# Substitutions in a minibinder against COQ4

The target is the mitochondrial ubiquinone biosynthesis protein COQ4 from Agaricomycetes: MVAAVGDLTSGPVLPTLRDRMLASPEGRRILKERPRINTKTVDMQKLALLPEGTVGHAYVKWLERCGVTPDTREPVHYIEDPELAYVLQRYRECHDFYHCIVNLPVDVTSELAVKFFEFANLGLPMAGFAAAFGHLRLSSSKRERLFKEYVPWAIKCGSTSQSLITVYWEERWSQNMDELKKELGLWDAPETKWRNPSNEAKAAAARKQKETEFQL

The starting design is a 64-residue minibinder: RTKEERKRILRSMLEFFEIMVEYLEELLEEYGEDDYSKEEREEIERDIKLLKDVIEFLEEEIKE

In silico complex, binder last:
């Protein structure tokens, strides 16, 4: 049983993502140019000065509201193919944009909702596998809300929208976010309360995000 | 994305949830009261119901 779930995560996940990127002109440019998203490659202060409602401004506000930083991702060491290593790194660096564009914070329920969205949008059983193990960490009421409200949204919104791995976020900082959502066929996840977390809760959320992202 | 590509993804998700249900059902079959309390078994049964509802939703989306 666990082996069957493991098989879903051990399949050709990264080659599938790479091929999806290759099928898109924008995705091909990402693979060729290999942009990175961290505080060394992106001027976050400049993004904060962009008009409200732009992609860049929304991203910085999302980082601030959630108390997270793009520098928390570990380098990919155990993928020998440099192209596939980059694909994994790109996915990890883009994960926060998926939260941002569908308006989800970083609590455990929201993280799982985004993972199911990624399953539907990116075609990644690995993302769904990580979410399967994560549901055991939720209370019964949160599991009910996850599967009754967030997962149906994730299935429908994620499967009918454009694949987000093909989006060149770094070239869209000044684009209006509502316009981008319409372009991609996206709508917001079911409404959730955004906690005003303490320093301890913020640190716990950041640590959980790191742990989730160490998996293949 | 094409209608066929979407259905392929949805079928992959359907298979995933079917495997989750099978895993939980086998836990209930293989392990008894010595392994799981009554409350733990009831929670597993509730999770199975939730997952089966997701399966039904997926089956309807695939038909569309």
């Amino acid at each position: 049983m666990v082996a069957a779930v493991g098989d879903l995560t051990s399949g050709p996940v990264l080659p599938t993502l790479r091929d999806r990127m290759l099928a898109s002109p924008e995705g091909r440019r990402i693979l060729k140019e290999r942009p990175r998203i961290n505080t060394k490659t992106v001027d976050m202060q400049k993004l904060a000065l962009l008009p409200e409602g732009t992609v860049g401004h929304a991203y910085v506000k999302w980082l601030e509201r959630c108390g997270v930083t793009p520098d928390t991702r570990e380098p990919v060491h155990y993928i020998e193919d440099p192209e596939l290593a980059y694909v994994l790194q790109r996915y990890r660096e883009c994960h926060d944009f998926y939260h941002c564009i569908v308006n989800l914070p970083v609590d455990v329920t929201s993280e799982l909702a985004v993972k199911f969205f990624e399953f539907a949008n990116l075609g990644l059983p690995m993302a769904g596998f990580a979410a399967a193990f994560g549901h055991l960490r939720l209370s019964s009421s949160k599991r009910e809300r996850l599967f009754k409200e967030y997962v149906p949204w994730a299935i429908k919104c994620g499967s009918t929208s454009q694949s987000l791995i093909t989006v060149y976020w770094e070239e869209r900082w000044s684009q209006n976010m509502d316009e981008l959502k319409k372009e991609l066929g996206l709508w917001d996840a079911p409404e959730t309360k955004w906690r005003n977390p303490s320093n301890e809760a913020k640190a716990a959320a950041a640590r959980k995000q790191k742990e989730t992202e160490f998996q293949l | 994305r094409t209608k066929e590509e979407r259905k392929r993804i949805l079928r992959s998700m359907l298979e995933f949830f079917e495997i989750m249900v099978e895993y939980l059902e086998e836990l209930l079959e293989e392990y008894g009261e010595d392994d799981y309390s009554k409350e733990e078994r009831e929670e597993i049964e509730r999770d199975i119901k939730l997952l089966k509802d997701v399966i039904e939703f997926l089956e309807e989306e695939i038909k569309e």

The site is largely helical, with a hydrophobic center that includes target Phe116, Phe119, Phe147, Val151 and Ile155. Polar target residues such as Arg143, Lys156 and Ser159 border it, and the binder lays two helices across it.

All structures and binding outcomes described here are computed rather than measured. Each variant is compared with the template, the best design up to that point.

## F57V

F57V, applied to the starting design, yields a binder predicted to hold the target more loosely. Phe57, in binder helix 2, rests against target Pro152 and Ile155, whereas valine only grazes Ile155. Binder Glu61 also stops packing against target Lys156. Valine is probably too short to cover this patch, and Phe57 stays.

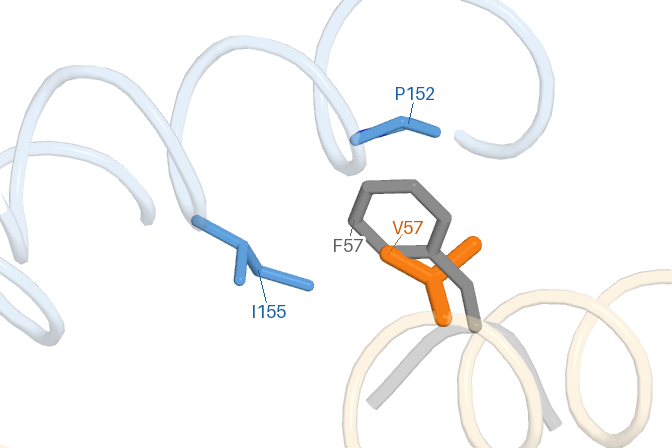
F57V beside target Pro152 and Ile155, with the old side chain in gray, the new one in orange and target residues in blue. These views use one predicted model apiece and draw its polar contacts as dashes; the discussion ignores those that don't recur across predictions.

## L50Q

Were the binder to take on L50Q, the expected result would be weaker binding. Leu50, in binder helix 2, lies against target Glu144, Phe147 and Lys148, of which glutamine retains only Glu144. A polar amide seems less suited than leucine to an aromatic ring and the aliphatic stem of a lysine. The template is unchanged.

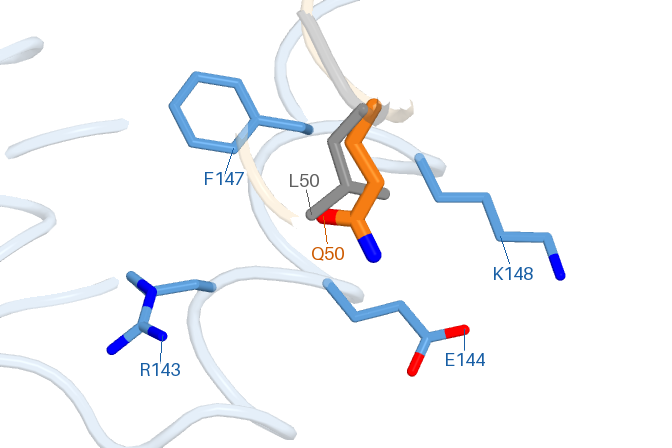
L50Q with target Arg143, Glu144, Phe147 and Lys148.

## R6K

Predicted binding under R6K is severely impaired. Arg6, in binder helix 1, hydrogen-bonds to target Ser159 and packs against both Ser159 and Thr160. Lysine still meets Ser159 but loses the hydrogen bond and the Thr160 contact, while binder Phe17 parts from target Val151. Since the charge is conserved, arginine's reach and hydrogen-bonding geometry appear to matter. Arg6 is retained.

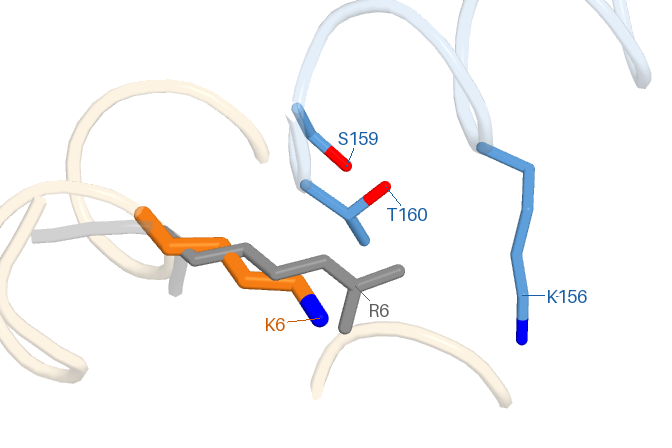
R6K with target Lys156, Ser159 and Thr160.

## R6Y

What R6Y does to modelled binding is weaken it greatly. Tyrosine preserves the packing against target Ser159 and Thr160, but not the hydrogen bond. Farther along the helix, binder Phe16 loses target Phe116, and binder Phe17 loses target Phe147 and Val151. Both replacements of Arg6 thus suggest that its hydrogen bond helps seat helix 1. The template keeps arginine.

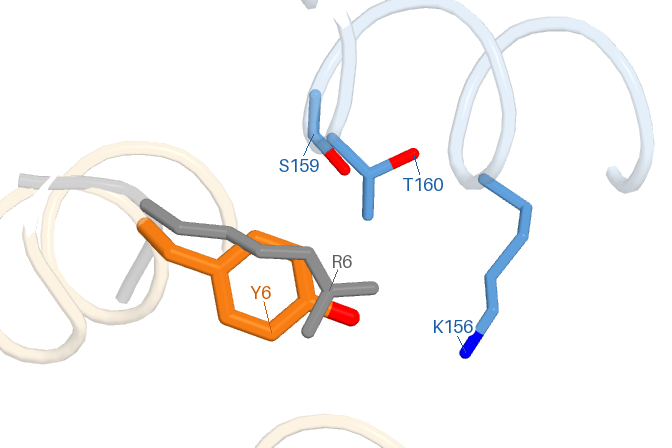
R6Y with target Lys156, Ser159 and Thr160.

## F57L

F57L yields a binder computed to be about equivalent to the template. Leucine keeps the contact with target Pro152 and exchanges Ile155 for Lys156, although binder Glu61 loses its salt bridge to that lysine. Taken with F57V, this suggests that the position needs hydrophobic reach more than an aromatic ring. The substitution is not carried forward.

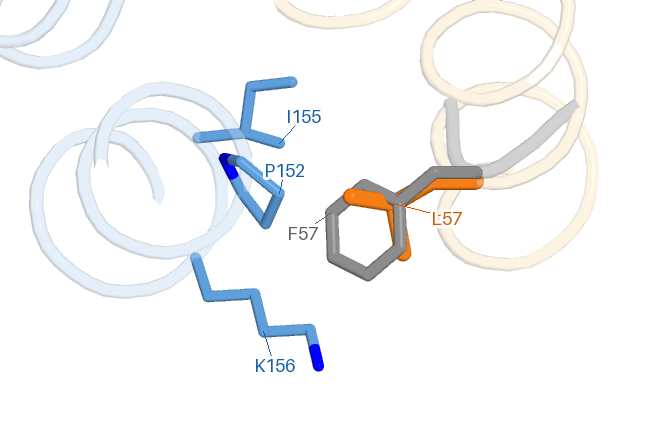
F57L with target Pro152, Ile155 and Lys156.

## F17V

Were the binder to adopt F17V, the predicted result would be a large loss of binding. Phe17, in binder helix 1, sits against target Phe116, Phe147 and Val151, while valine makes no lasting contact with the target. Neighboring binder Phe16 also loses target Phe116. The smaller side chain probably leaves a gap at the hydrophobic center, and Phe17 remains.

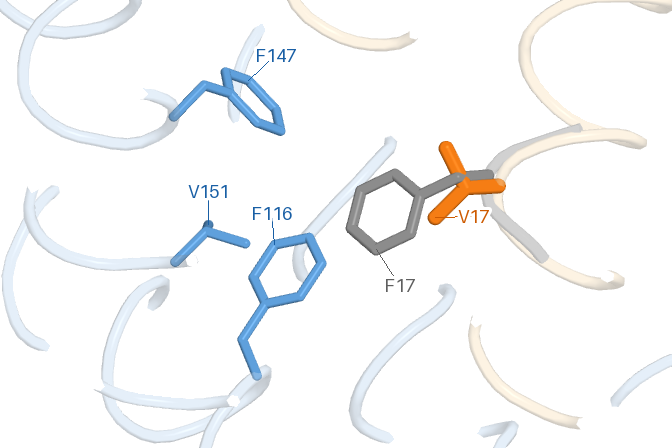
F17V with target Phe116, Phe147 and Val151.

## R46T

Under R46T, modelled binding is essentially preserved. Arg46, in binder helix 2, only brushes target Ser140, and threonine has no persistent partner on the target. Neither length nor positive charge appears to contribute much at this peripheral position. The template stays as it is.

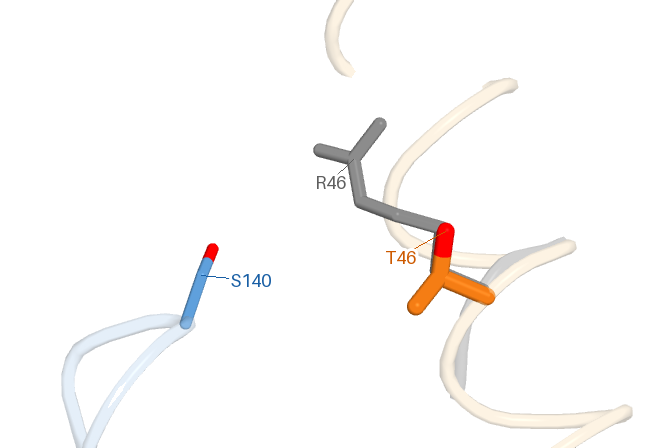
R46T with target Ser140.

## F16L

The predicted effect of F16L is to strengthen binding. Phe16, in binder helix 1, contacts target Phe116, Phe119, Gly128, Phe129 and Ala132, and leucine keeps all but Phe116. New packing appears between binder Ser12 and target Phe119, and between binder Met20 and target Phe147. A smaller side chain that is still hydrophobic may let the helix settle more snugly. This variant becomes the template.

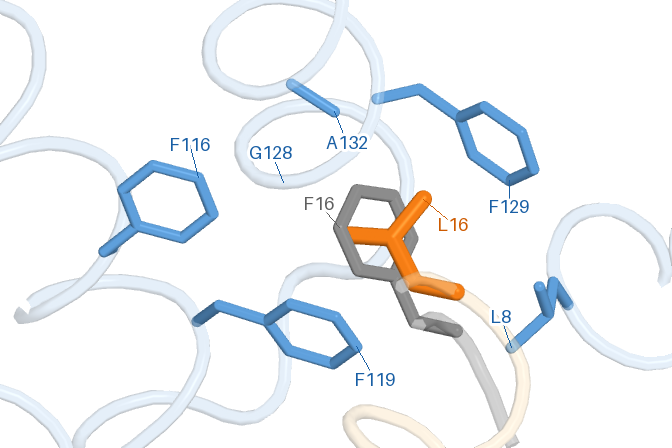
F16L with target Leu8, Phe116, Phe119, Gly128, Phe129 and Ala132.

## M13F

M13F, applied to the new template, yields a much looser binder in the prediction. Met13, in binder helix 1, nestles against target Phe119, Ala120 and Ile155. Phenylalanine keeps these and adds Phe116, but binder Ile9 loses target Gly123, and binder Arg1 loses its packing with target Asn121 and its hydrogen bond to the Gly158 backbone. The rigid ring may displace the binder's N-terminal end where flexible methionine fits. Met13 is kept.

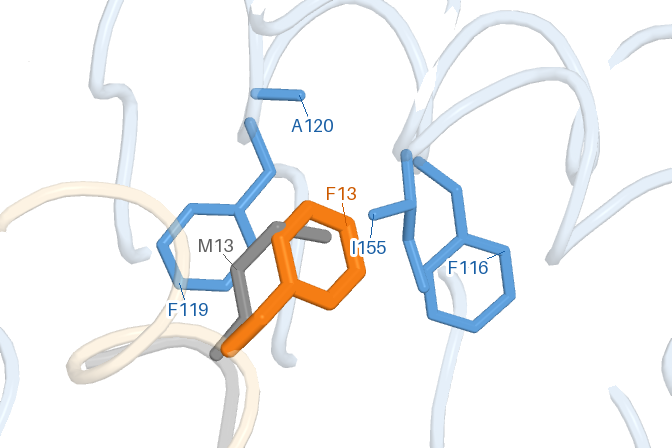
M13F with target Phe116, Phe119, Ala120 and Ile155.

## E5A

Were the template to take on E5A, binding would be expected to decline. Glu5, in binder helix 1, forms a salt bridge with target Arg20 in the starting design but has only marginal contact with it in the current template. Alanine has no stable target contact, and binder Arg1 loses its hydrogen bond to the target Gly158 backbone. Longer-range attraction to Arg20 may also matter, although the direct contact explains little. Glu5 stays.

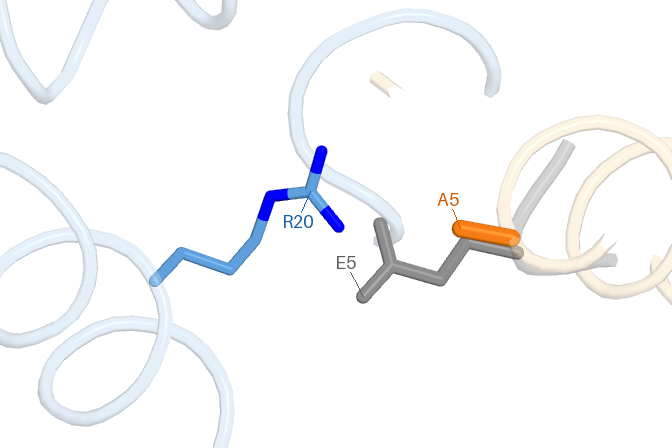
E5A with target Arg20.

## D47T

Computed binding under D47T is improved. Asp47, in binder helix 2, packs against target Arg143 and forms a salt bridge with it. Threonine keeps the packing without the charge, while binder Glu43 gains packing and a hydrogen bond with target Ser140. Because Glu43 also pairs with Arg143, the aspartate may be dispensable, and its removal may let Glu43 sit more favorably. D47T joins F16L in the template.

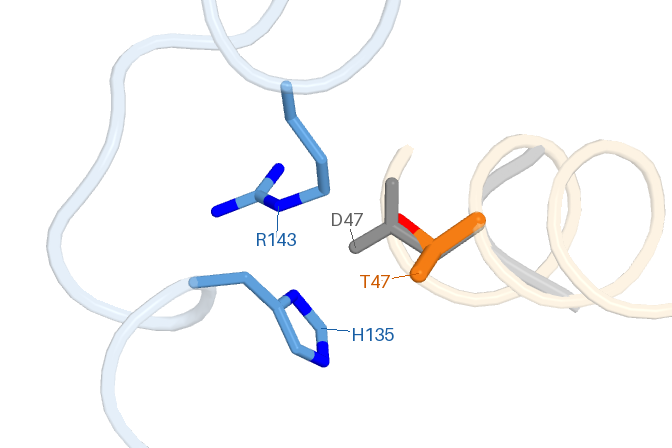
D47T with target His135 and Arg143.

## E43D

What E43D does to predicted binding is leave it about as it is. Like Glu43 in binder helix 2, aspartate hydrogen-bonds to target Ser140 and forms a salt bridge with target Arg143. Packing against Ser140 is lost, but binder Thr47 gains a hydrogen bond to Arg143. The carboxylate appears to matter more than side-chain length. The template retains Glu43.

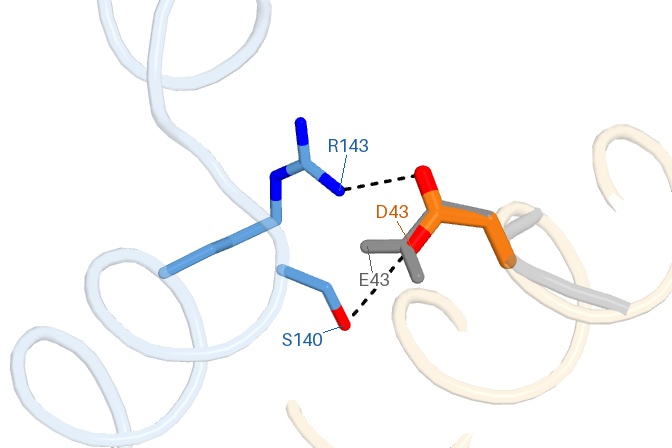
E43D with target Ser140 and Arg143.

## I19T

I19T yields a binder whose expected affinity roughly matches the template's. Ile19, in binder helix 1, leans on target Met1 and Ala4, whereas threonine makes no consistent target contact. This packing at the start of the target chain therefore seems to add little. The substitution is not adopted.

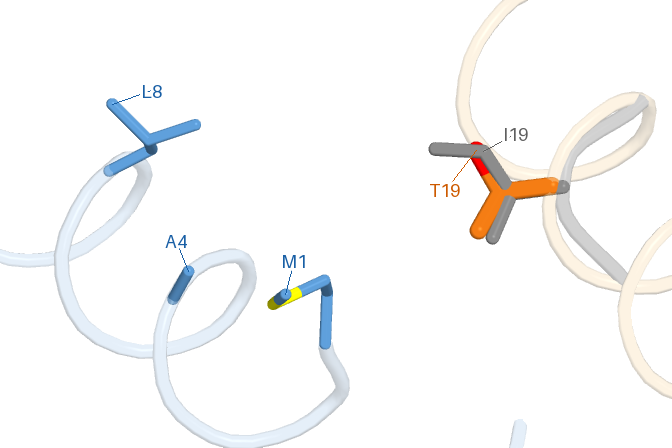
I19T with target Met1, Ala4 and Leu8.

## L58F

Were the binder to carry L58F, the modelled result would be a steep loss of binding. Both leucine and phenylalanine contact target Ile155 from binder helix 2. Elsewhere, binder Arg1 trades hydrogen bonds to the target backbone at Ser159 and Ser161 for bonding at Ala120, and binder Met20 loses target Phe147. The local contact does not explain the loss, though the added bulk may disturb how the helices sit. Leu58 remains.

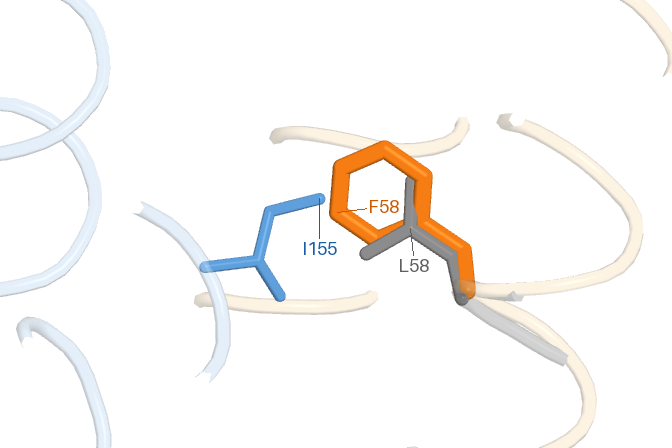
L58F with target Ile155.

## E43L

Predicted binding under E43L is sharply impaired. Leucine gives up the interactions of Glu43 with target Ser140 and Arg143 and instead touches target Leu136. The binder shifts on the target, making some new contacts but losing others, including that of binder Ser12 with target Phe119. Together with E43D, this suggests that a carboxylate here helps hold the binder in position. Glu43 is retained.

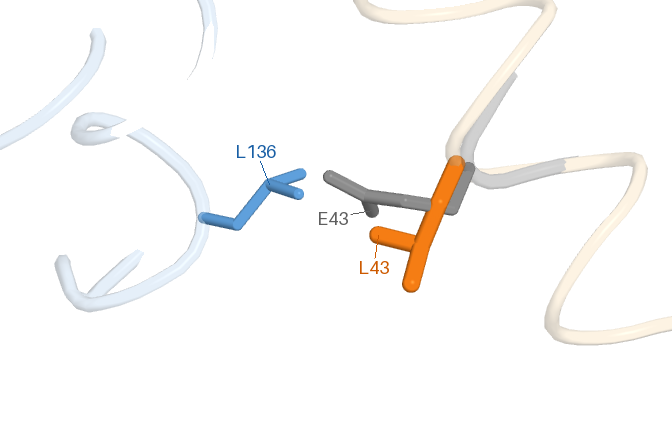
E43L with target Leu136, the previous binder superimposed on the new pose.

## The final design: F16L and D47T

The best design carries F16L and D47T: RTKEERKRILRSMLELFEIMVEYLEELLEEYGEDDYSKEEREEIERTIKLLKDVIEFLEEEIKE

It is predicted to bind far better than the starting design, and its interface is modelled with confidence.

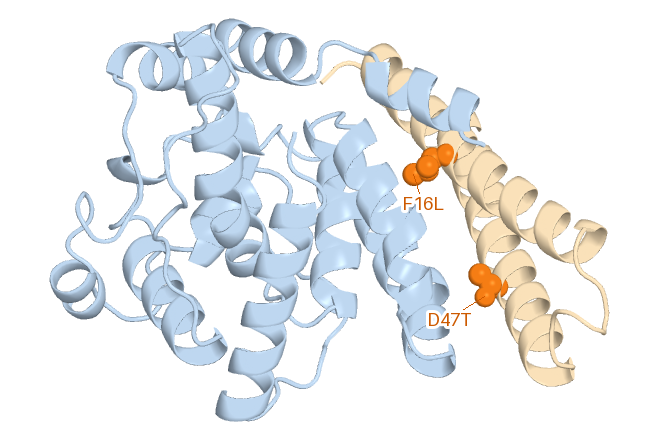
The whole final complex, with the target in pale blue, the binder in pale orange and the side chains changed by F16L and D47T as orange spheres.

## What the predictions favor

At the center of the site, the predictions favor hydrophobic side chains matched in size to each binder position. These are phenylalanine at 17 against target Phe116, Phe147 and Val151, flexible methionine at 13, and leucine at 16, 50 and 58. Position 57 accepts phenylalanine or leucine. They disfavor valine at 17 or 57, phenylalanine at 13 or 58, and glutamine at 50.

Around that center, they favor arginine at binder position 6 to hydrogen-bond with target Ser159, glutamate at 5 near target Arg20, and either acidic residue at 43 to engage target Ser140 and Arg143. Neutral threonine is preferred to aspartate at 47, while positions 19 and 46 tolerate threonine with little predicted effect. The changes to avoid at the rim are those that remove the favored polar groups: alanine at 5, leucine at 43, and tyrosine or even the similarly charged lysine at 6.